A leucine on a helix, with an arginine as its next-door neighbour, marks the site we are considering on PilH, a bacterial two-component response regulator involved in twitching motility. The binder is a nanobody of 124 residues, numbered sequentially along its chain rather than by an antibody scheme.

Target sequence: MAKVLVVDDSPTELHVLTQYLHSAGHQTLTASDGQEGLETAKSEKPDLILMDVVMPGLNGFQATRKISRDPETRHIPVVMITTKDQETDREWGLRQGARAYLVKPVTEDQLLGVVAEVLG

Starting nanobody: QVQLVESGGGLVQPGGSLRLSCAASGFTFSKYAMNWVRQPPGKGLEWVSAINSDGSSAYYADSVEGRFTIIRDNDKKMVYLQMTSLKTEDTAVYYCARVRSSGNYTFFYDKTPEGQGTQVTVSS

Computed backbone of the complex, before any changes:
């Protein structure tokens, strides 16, 4: 249905999230760090990006800001999905350009519901 | 039925000021954080400012920080955006929007604004 880029440095998390998305008929792309995520967003033009925050190197906040400022990728909605659960983390995500913010752990239904709402 | 009615837009010169208003009805206003978002000509929505449900904290996009102030009045169910030092790049239709949160997720703003918006045009 849609092409979703999942950016997370955890192979376990990438597997879980991609399985959920596949169950709803979405295609997936994966990236294991923020820089790879940024490059993949630009080259593959996904319909939506799921972005983890805590990653070595270019973190999810920084990657989201770069995506939202680049004319080639700023149209792509970014949903942050992360363990960081403080209000200041959510506020910072919004300022970087995120459309929505999910705090782990998430269920399949929650993830698919958010994806459907954002793609709407 | 949720309704958000924006007003207060107009034509101003660069450096000018405007105050936008948003009247809310059809929901428990004091339970929601609120945003201002804007749509520049020919572009998608961009986030401008947010205020938490009790008004104690406010946040701004880098491009407007120091120039815009978001204020809410929960008794009157109103959100305001005080804009100063306006620039031509501030030209847009401005919308207020609810932040929707539940447990572990937050939607900052929807793809389609709920209200009609109010036009701000900054032109010399």
């Amino acid at each position: 249905m849609a092409k979703v880029l999942v950016v997370d440095d955890s192979p376990t998390e990438l597997h879980v999230l991609t399985q959920y998305l596949h169950s709803a008929g979405h295609q997936t792309l994966t990236a294991s760090d923020g820089q790879e995520g940024l490059e993949t967003a630009k080259s593959e033009k996904p319909d939506l990006i799921l972005m983890d925050v805590v990653m070595p190197g270019l973190n999810g906040f920084q990657a989201t800001r770069k995506i939202s400022r680049d004319p080639e990728t700023r149209h792509i909605p970014v949903v942050m999905i992360t363990t960081k659960d403080q209000e200041t983390d959510r506020e910072w995500g919004l300022r970087q350009g995120a459309r929505a913010y999910l705090v782990k752990p998430v269920t399949e239904d929650q993830l698919l519901g958010v994806v459907a709402e954002v793609l709407g | 039925q949720v309704q958000l009615v924006e007003s207060g837009g107009g034509l101003v010169q660069p450096g000018g000021s405007l105050r936008l208003s948003c009247a809310a009805s059809g929901f428990t206003f004091s339970k929601y954080a609120m945003n201002w978002v804007r749509q520049p000509p020919g572009k998608g929505l961009e986030w401008v400012s947010a205020i938490n449900s009790d008004g104690s904290s406010a946040y701004y996009a880098d491009s407007v920080e120091g120039r815009f102030t978001i204020i809410r009045d929960n008794d009157k169910k109103m959100v305001y955006l005080q804009m100063t030092s306006l620039k031509t790049e501030d030209t847009a239709v401005y919308y207020c929007a609810r932040v929707r949160s539940s447990g572990n997720y937050t939607f900052f703003y929807d793809k389609t604004p709920e209200g009609q918006g109010t036009q701000v045009t900054v032109s010399s």

All structures and verdicts on binding here are computed, with no experiment behind them.

That leucine is the target's Leu94, and at the start the binder's Trp47 and Phe108 both rest against it. The binder's long third loop runs along the target, pairing backbone to backbone with its Arg99, Tyr101 and Val103. Each variant is made from the best design so far, the parent, and compared with it.

Q: Compared with the parent, does the F108L and D110E variant have improved predicted binding?

A: No, predicted binding declines. In the parent, binder Phe108 nestles among target Arg90, Leu94 and the stretch from Ala98 to Tyr101, while binder Asp110 lies near the like charge of target Glu117. The variant cannot be placed reliably, so we cannot read its contacts or blame either substitution alone.

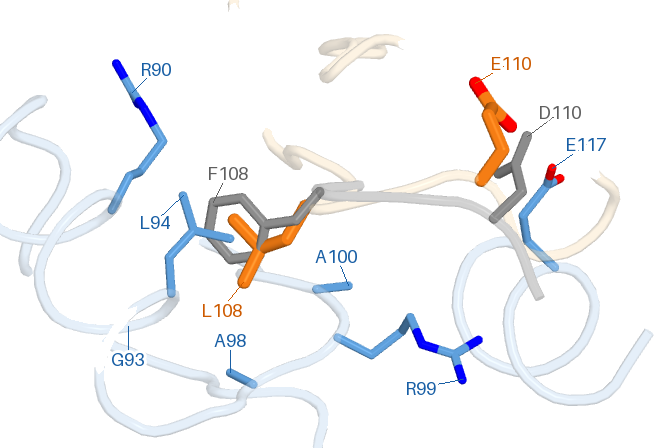
F108L and D110E near target Arg90, Leu94, Arg99 and Glu117, with old side chains gray, new ones orange and target residues blue. Each close-up shows one of several predicted models, with close polar atoms joined by dashes; the text counts only contacts that most of the models share.

Q: Is the T106I and F108T variant predicted to bind less well than the parent?

A: Yes, weaker binding is expected. The parent's Thr106 and Phe108 make backbone hydrogen bonds to target Tyr101 and Arg99, respectively. Losing the large ring may be costly, but two residues change together, and the variant has no dependable modelled position.

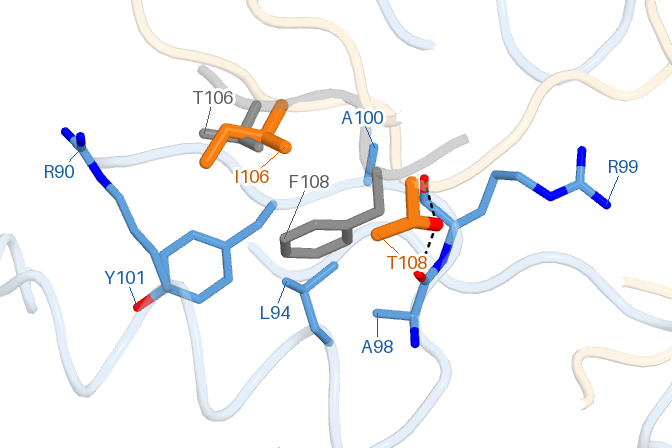
T106I and F108T beside target Leu94, Arg99 and Tyr101.

Q: How does the F107L variant stack up against the parent?

A: Ahead of it in predicted binding, so F107L is carried forward. Binder Phe107 touches target Ala100, Val114, Glu117 and Val118, whereas leucine keeps only Glu117. The contacts alone do not explain the gain.

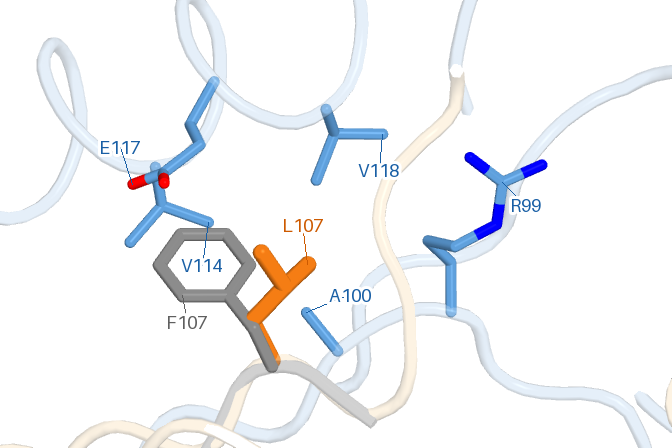
F107L with target Ala100, Val114, Glu117 and Val118.

Q: Would Y109F be expected to disrupt binding to the target?

A: Yes, binding is predicted to suffer. Both tyrosine and phenylalanine at binder position 109 lie against target Arg99. The hydroxyl is all that differs, so it seems to help, though no contact shows how.

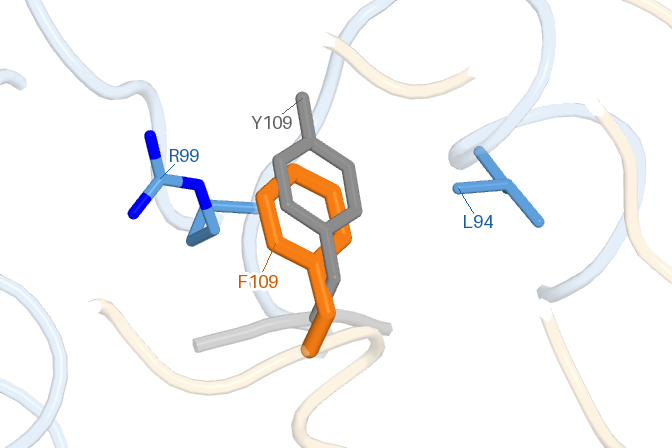
Y109F next to target Leu94 and Arg99.

Q: What do Y105V and D110E together do to the interaction?

A: They tighten the modelled interaction, and both join the parent. Before the change, binder Tyr105 leans on target Val114 and hydrogen-bonds to Glu117; valine instead meets target Leu102 and Gln110. Binder residue 110 remains an acid near target Glu117. A compact hydrophobic side chain plausibly suits the spot beside target Leu102, but neither substitution is tested alone.

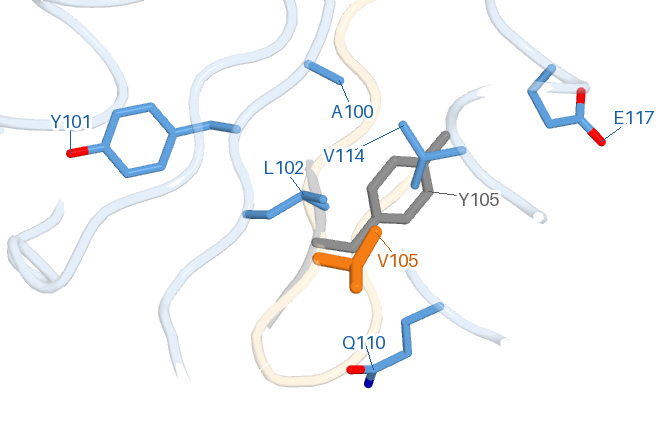
Y105V among target Leu102, Gln110, Val114 and Glu117.

Q: Is Y109D predicted to make this nanobody a weaker binder?

A: Yes, far weaker in the prediction. The binder gives up the ring lying against target Arg99, and no trustworthy arrangement of the complex emerges. An acid might seem a natural partner for arginine, but this suggests that the ring's broad surface matters more.

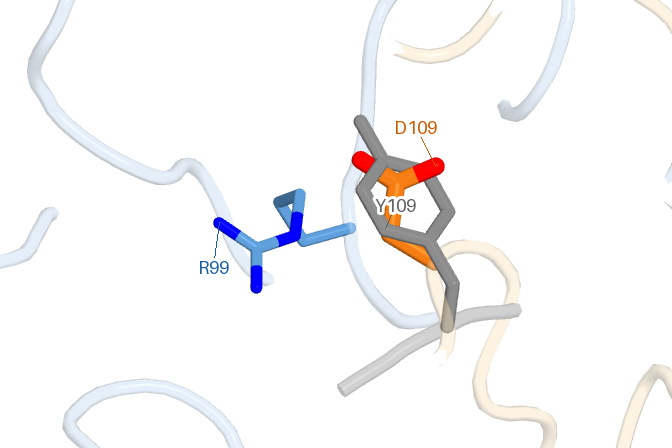
Y109D beside target Arg99.

Q: Set against the parent, does the S101R variant show improved computed binding?

A: Yes, predicted binding improves, and S101R is kept. Binder Ser101 has no lasting contact with the target. Arginine reaches target Glu87 to form a salt bridge and lies along target Arg90. Those gains apparently outweigh the repulsion between the two arginines.

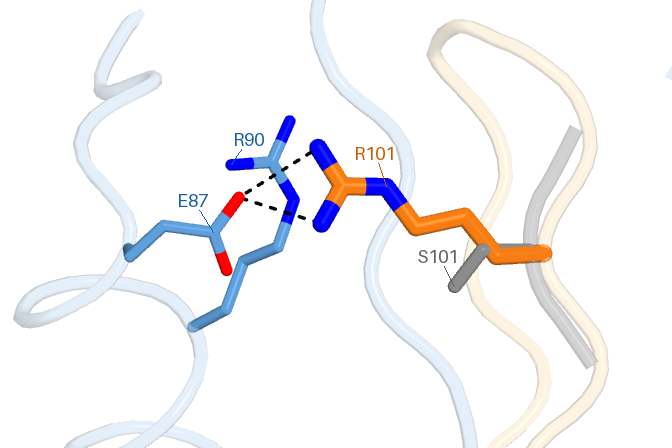
S101R with target Glu87 and Arg90.

Q: Is the F108D variant expected to bind less well than the parent?

A: Yes, much weaker binding is predicted. Aspartate keeps the backbone bond to target Arg99 and gains a salt bridge to target Arg95, but loses most of the ring's packing. The binder shifts toward target Thr88 and Trp92, its Trp47 leaving target Leu94 and its Arg100 parting from target Glu117. The new charge pair seems poor compensation.

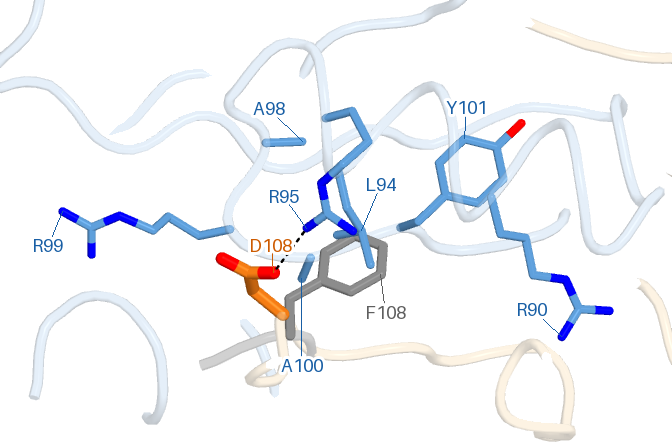
F108D amid target Arg90, Leu94, Arg95 and Arg99.

Q: Where does the F108N variant stand relative to the parent?

A: Far behind it in computed binding. Asparagine still touches target Leu94 and Arg99 and adds a hydrogen bond to the backbone of target Ala98. However, contact with target Arg90, Ala100 and Tyr101 disappears, so the small amide probably underfills the space left by the ring in this pose.

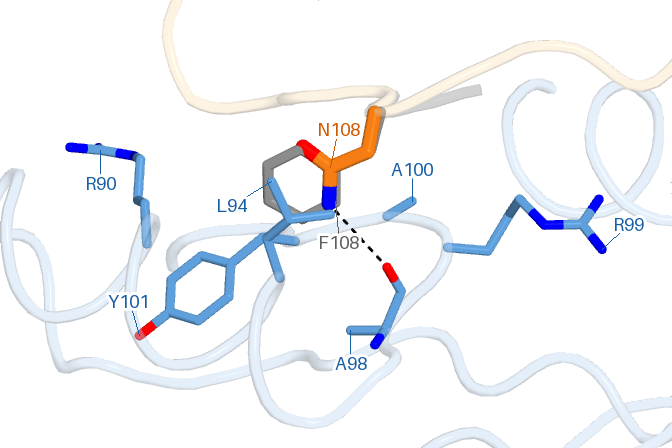
F108N with target Leu94, Ala98, Arg99 and Tyr101.

Q: Would Y109G with K111L disturb the modelled binding?

A: Yes, predicted binding is badly disrupted. The parent's Tyr109 rests on target Arg99, and its Lys111 on Leu119 and Gly120 at the target's C-terminus. The variant's placement is too uncertain to describe. Glycine removes a ring and may loosen the loop, though its effect cannot be separated from the leucine's.

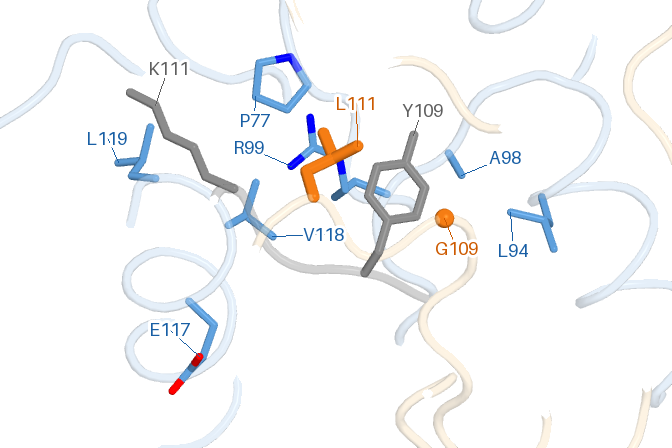
Y109G and K111L, laid onto the parent's pose, near target Leu94, Arg99 and Leu119.

Q: What does N104Y do to the interaction with the target?

A: It greatly loosens the modelled interaction. Binder Asn104 hydrogen-bonds to target Gln110 and to the backbone of target Val103 and Pro105. Tyrosine retains only the backbone pairing with Val103, and the binder moves, its Lys111 losing target Gly120. A short amide that both donates and accepts hydrogen bonds seems to fit where a bulky ring does not.

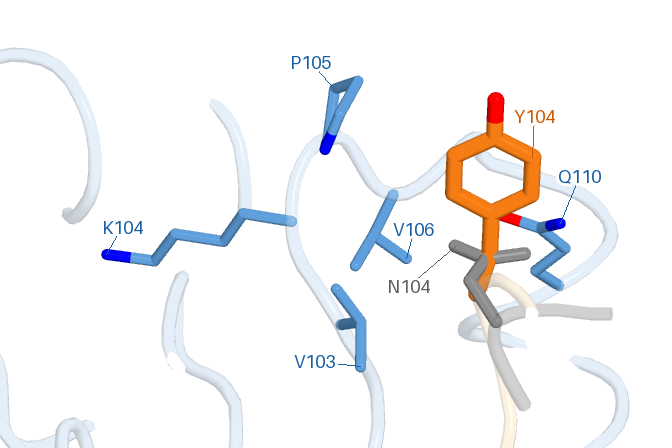
N104Y beside target Val103, Pro105 and Gln110.

Q: Does Y109Q weaken computed binding?

A: Yes, by a wide predicted margin. Glutamine finds no stable partner where tyrosine lies on target Arg99, and the neighbouring binder Phe108 loses touch with target Arg90. The tyrosine may therefore also help to seat this part of the loop.

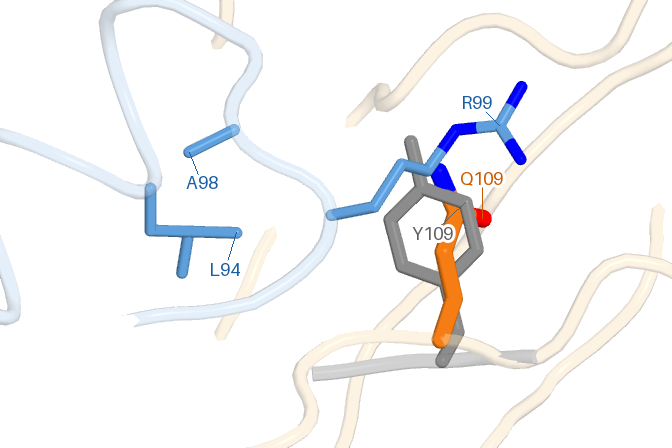
Y109Q near target Leu94, Ala98 and Arg99.

Q: Does the R101Y and K111L variant improve on the parent's modelled binding?

A: No, predicted binding falls steeply. The binder's new tyrosine trades the salt bridge with target Glu87 for packing there and hydrogen bonds to target Glu91. Binder residue 111 leaves the target's C-terminus for its Arg95. The pose shifts, taking binder Trp47 from target Leu94 to Trp92 and separating binder Arg100 from target Glu117. The lost salt bridges may matter, but neither substitution is isolated.

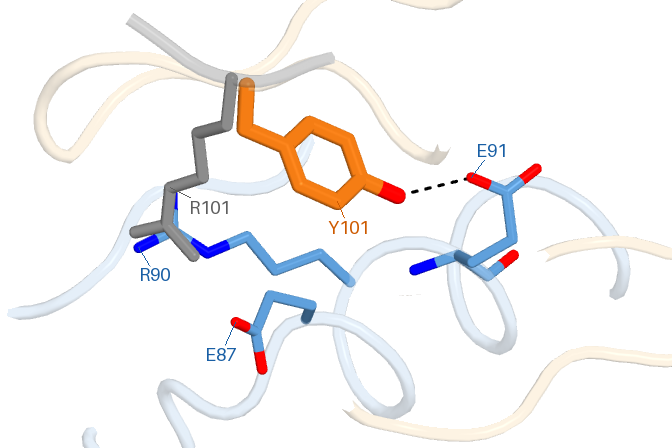
R101Y with target Glu87, Arg90 and Glu91, the parent laid onto the variant's pose.

Q: Is weaker binding predicted for R101Y combined with F108E?

A: Yes, far weaker binding is expected. Here binder Tyr101 holds no consistent contact to replace the bridge to target Glu87. Binder Glu108, like aspartate before it, pairs with target Arg95 but gives up most of the ring's packing, and the binder again slips off target Leu94. The resemblance suggests that an acid is ill suited to position 108.

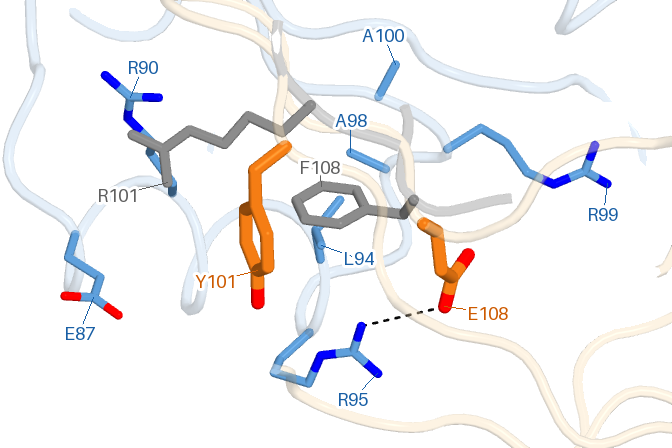
R101Y and F108E among target Glu87, Leu94, Arg95 and Arg99.

Q: How does the K111D variant compare with the parent?

A: It falls behind in predicted binding. The binder's lysine touches target Leu119 and Gly120, whereas aspartate forms a salt bridge with target Arg95. It also comes close to target Glu91, and that repulsion may cancel the benefit.

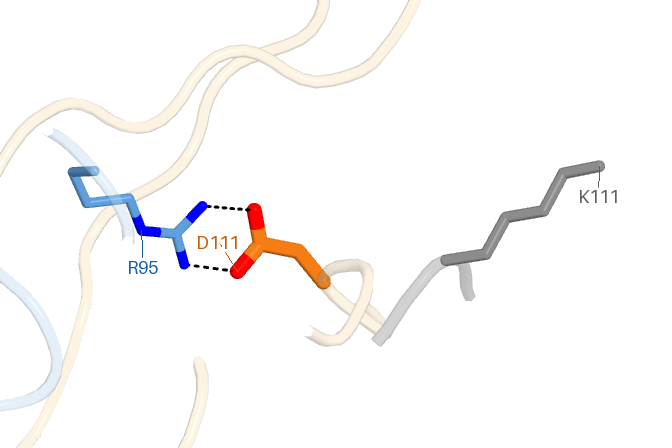
K111D beside target Arg95, the parent laid onto the variant's pose.

Q: Would F108N together with K111L be expected to disrupt binding?

A: No, the pair enhances predicted binding, and both are kept. In place of the ring's broad packing, binder Asn108 hydrogen-bonds to target Arg95 and the backbone of target Leu94 and Ala98. Binder residue 111 moves from the target's C-terminus to lie against its Arg95. The pose shifts: binder Asn35 gains target Glu91, binder Trp47 exchanges target Leu94 for Trp92, and binder Arg100 loses target Glu117.

Recall that F108N alone fares far worse on this same parent, as do the other variants containing K111L. The two substitutions appear to cooperate, perhaps because leucine favors a pose in which the amide finds more partners.

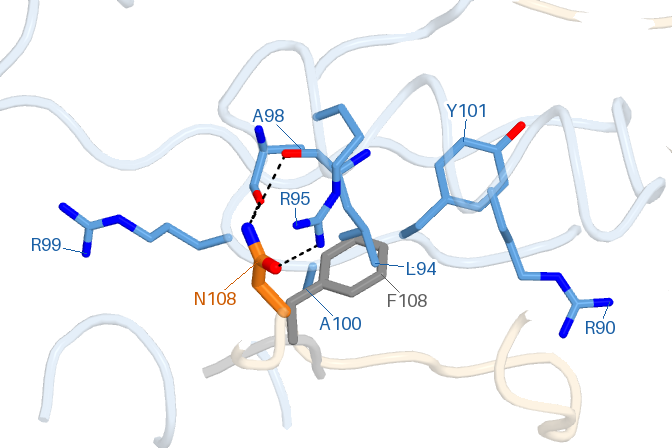
F108N with target Leu94, Arg95, Ala98 and Arg99.

This last variant is the best overall, with predicted binding far better than the start's. It carries S101R, Y105V, F107L, F108N, D110E and K111L, and its interface is modelled with confidence.

Final nanobody: QVQLVESGGGLVQPGGSLRLSCAASGFTFSKYAMNWVRQPPGKGLEWVSAINSDGSSAYYADSVEGRFTIIRDNDKKMVYLQMTSLKTEDTAVYYCARVRRSGNVTLNYELTPEGQGTQVTVSS

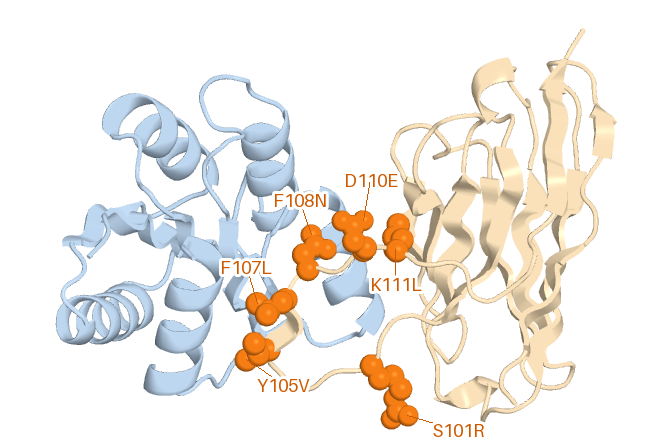
The whole final complex, with the target pale blue, the binder pale orange and side chains that differ from the start as orange spheres.

So what does this target want? The predictions favor a loop whose positions 104, 106 and 108 pair with the backbone of target Val103, Tyr101 and Arg99. Along that loop they favor a hydrogen-bonding asparagine at 104, leucine at 107, a compact valine at 105 (tested only with glutamate at 110), and tyrosine at 109, which ends up against target Leu94 and hydrogen-bonded to target Glu91. Binder position 108 does best with phenylalanine unless leucine at 111 accompanies an asparagine there. Arginine at 101 helps in the earlier pose, although it has no steady contact in the final one. Outside the loop, binder Trp47 and Tyr59 meet target Trp92, and binder Asp62 pairs with target Arg65 and Arg69.

The predictions disfavor a bulky ring at binder position 104, every tested replacement of its Tyr109, and acids at 108, 109 or 111, however inviting the target's nearby arginines look.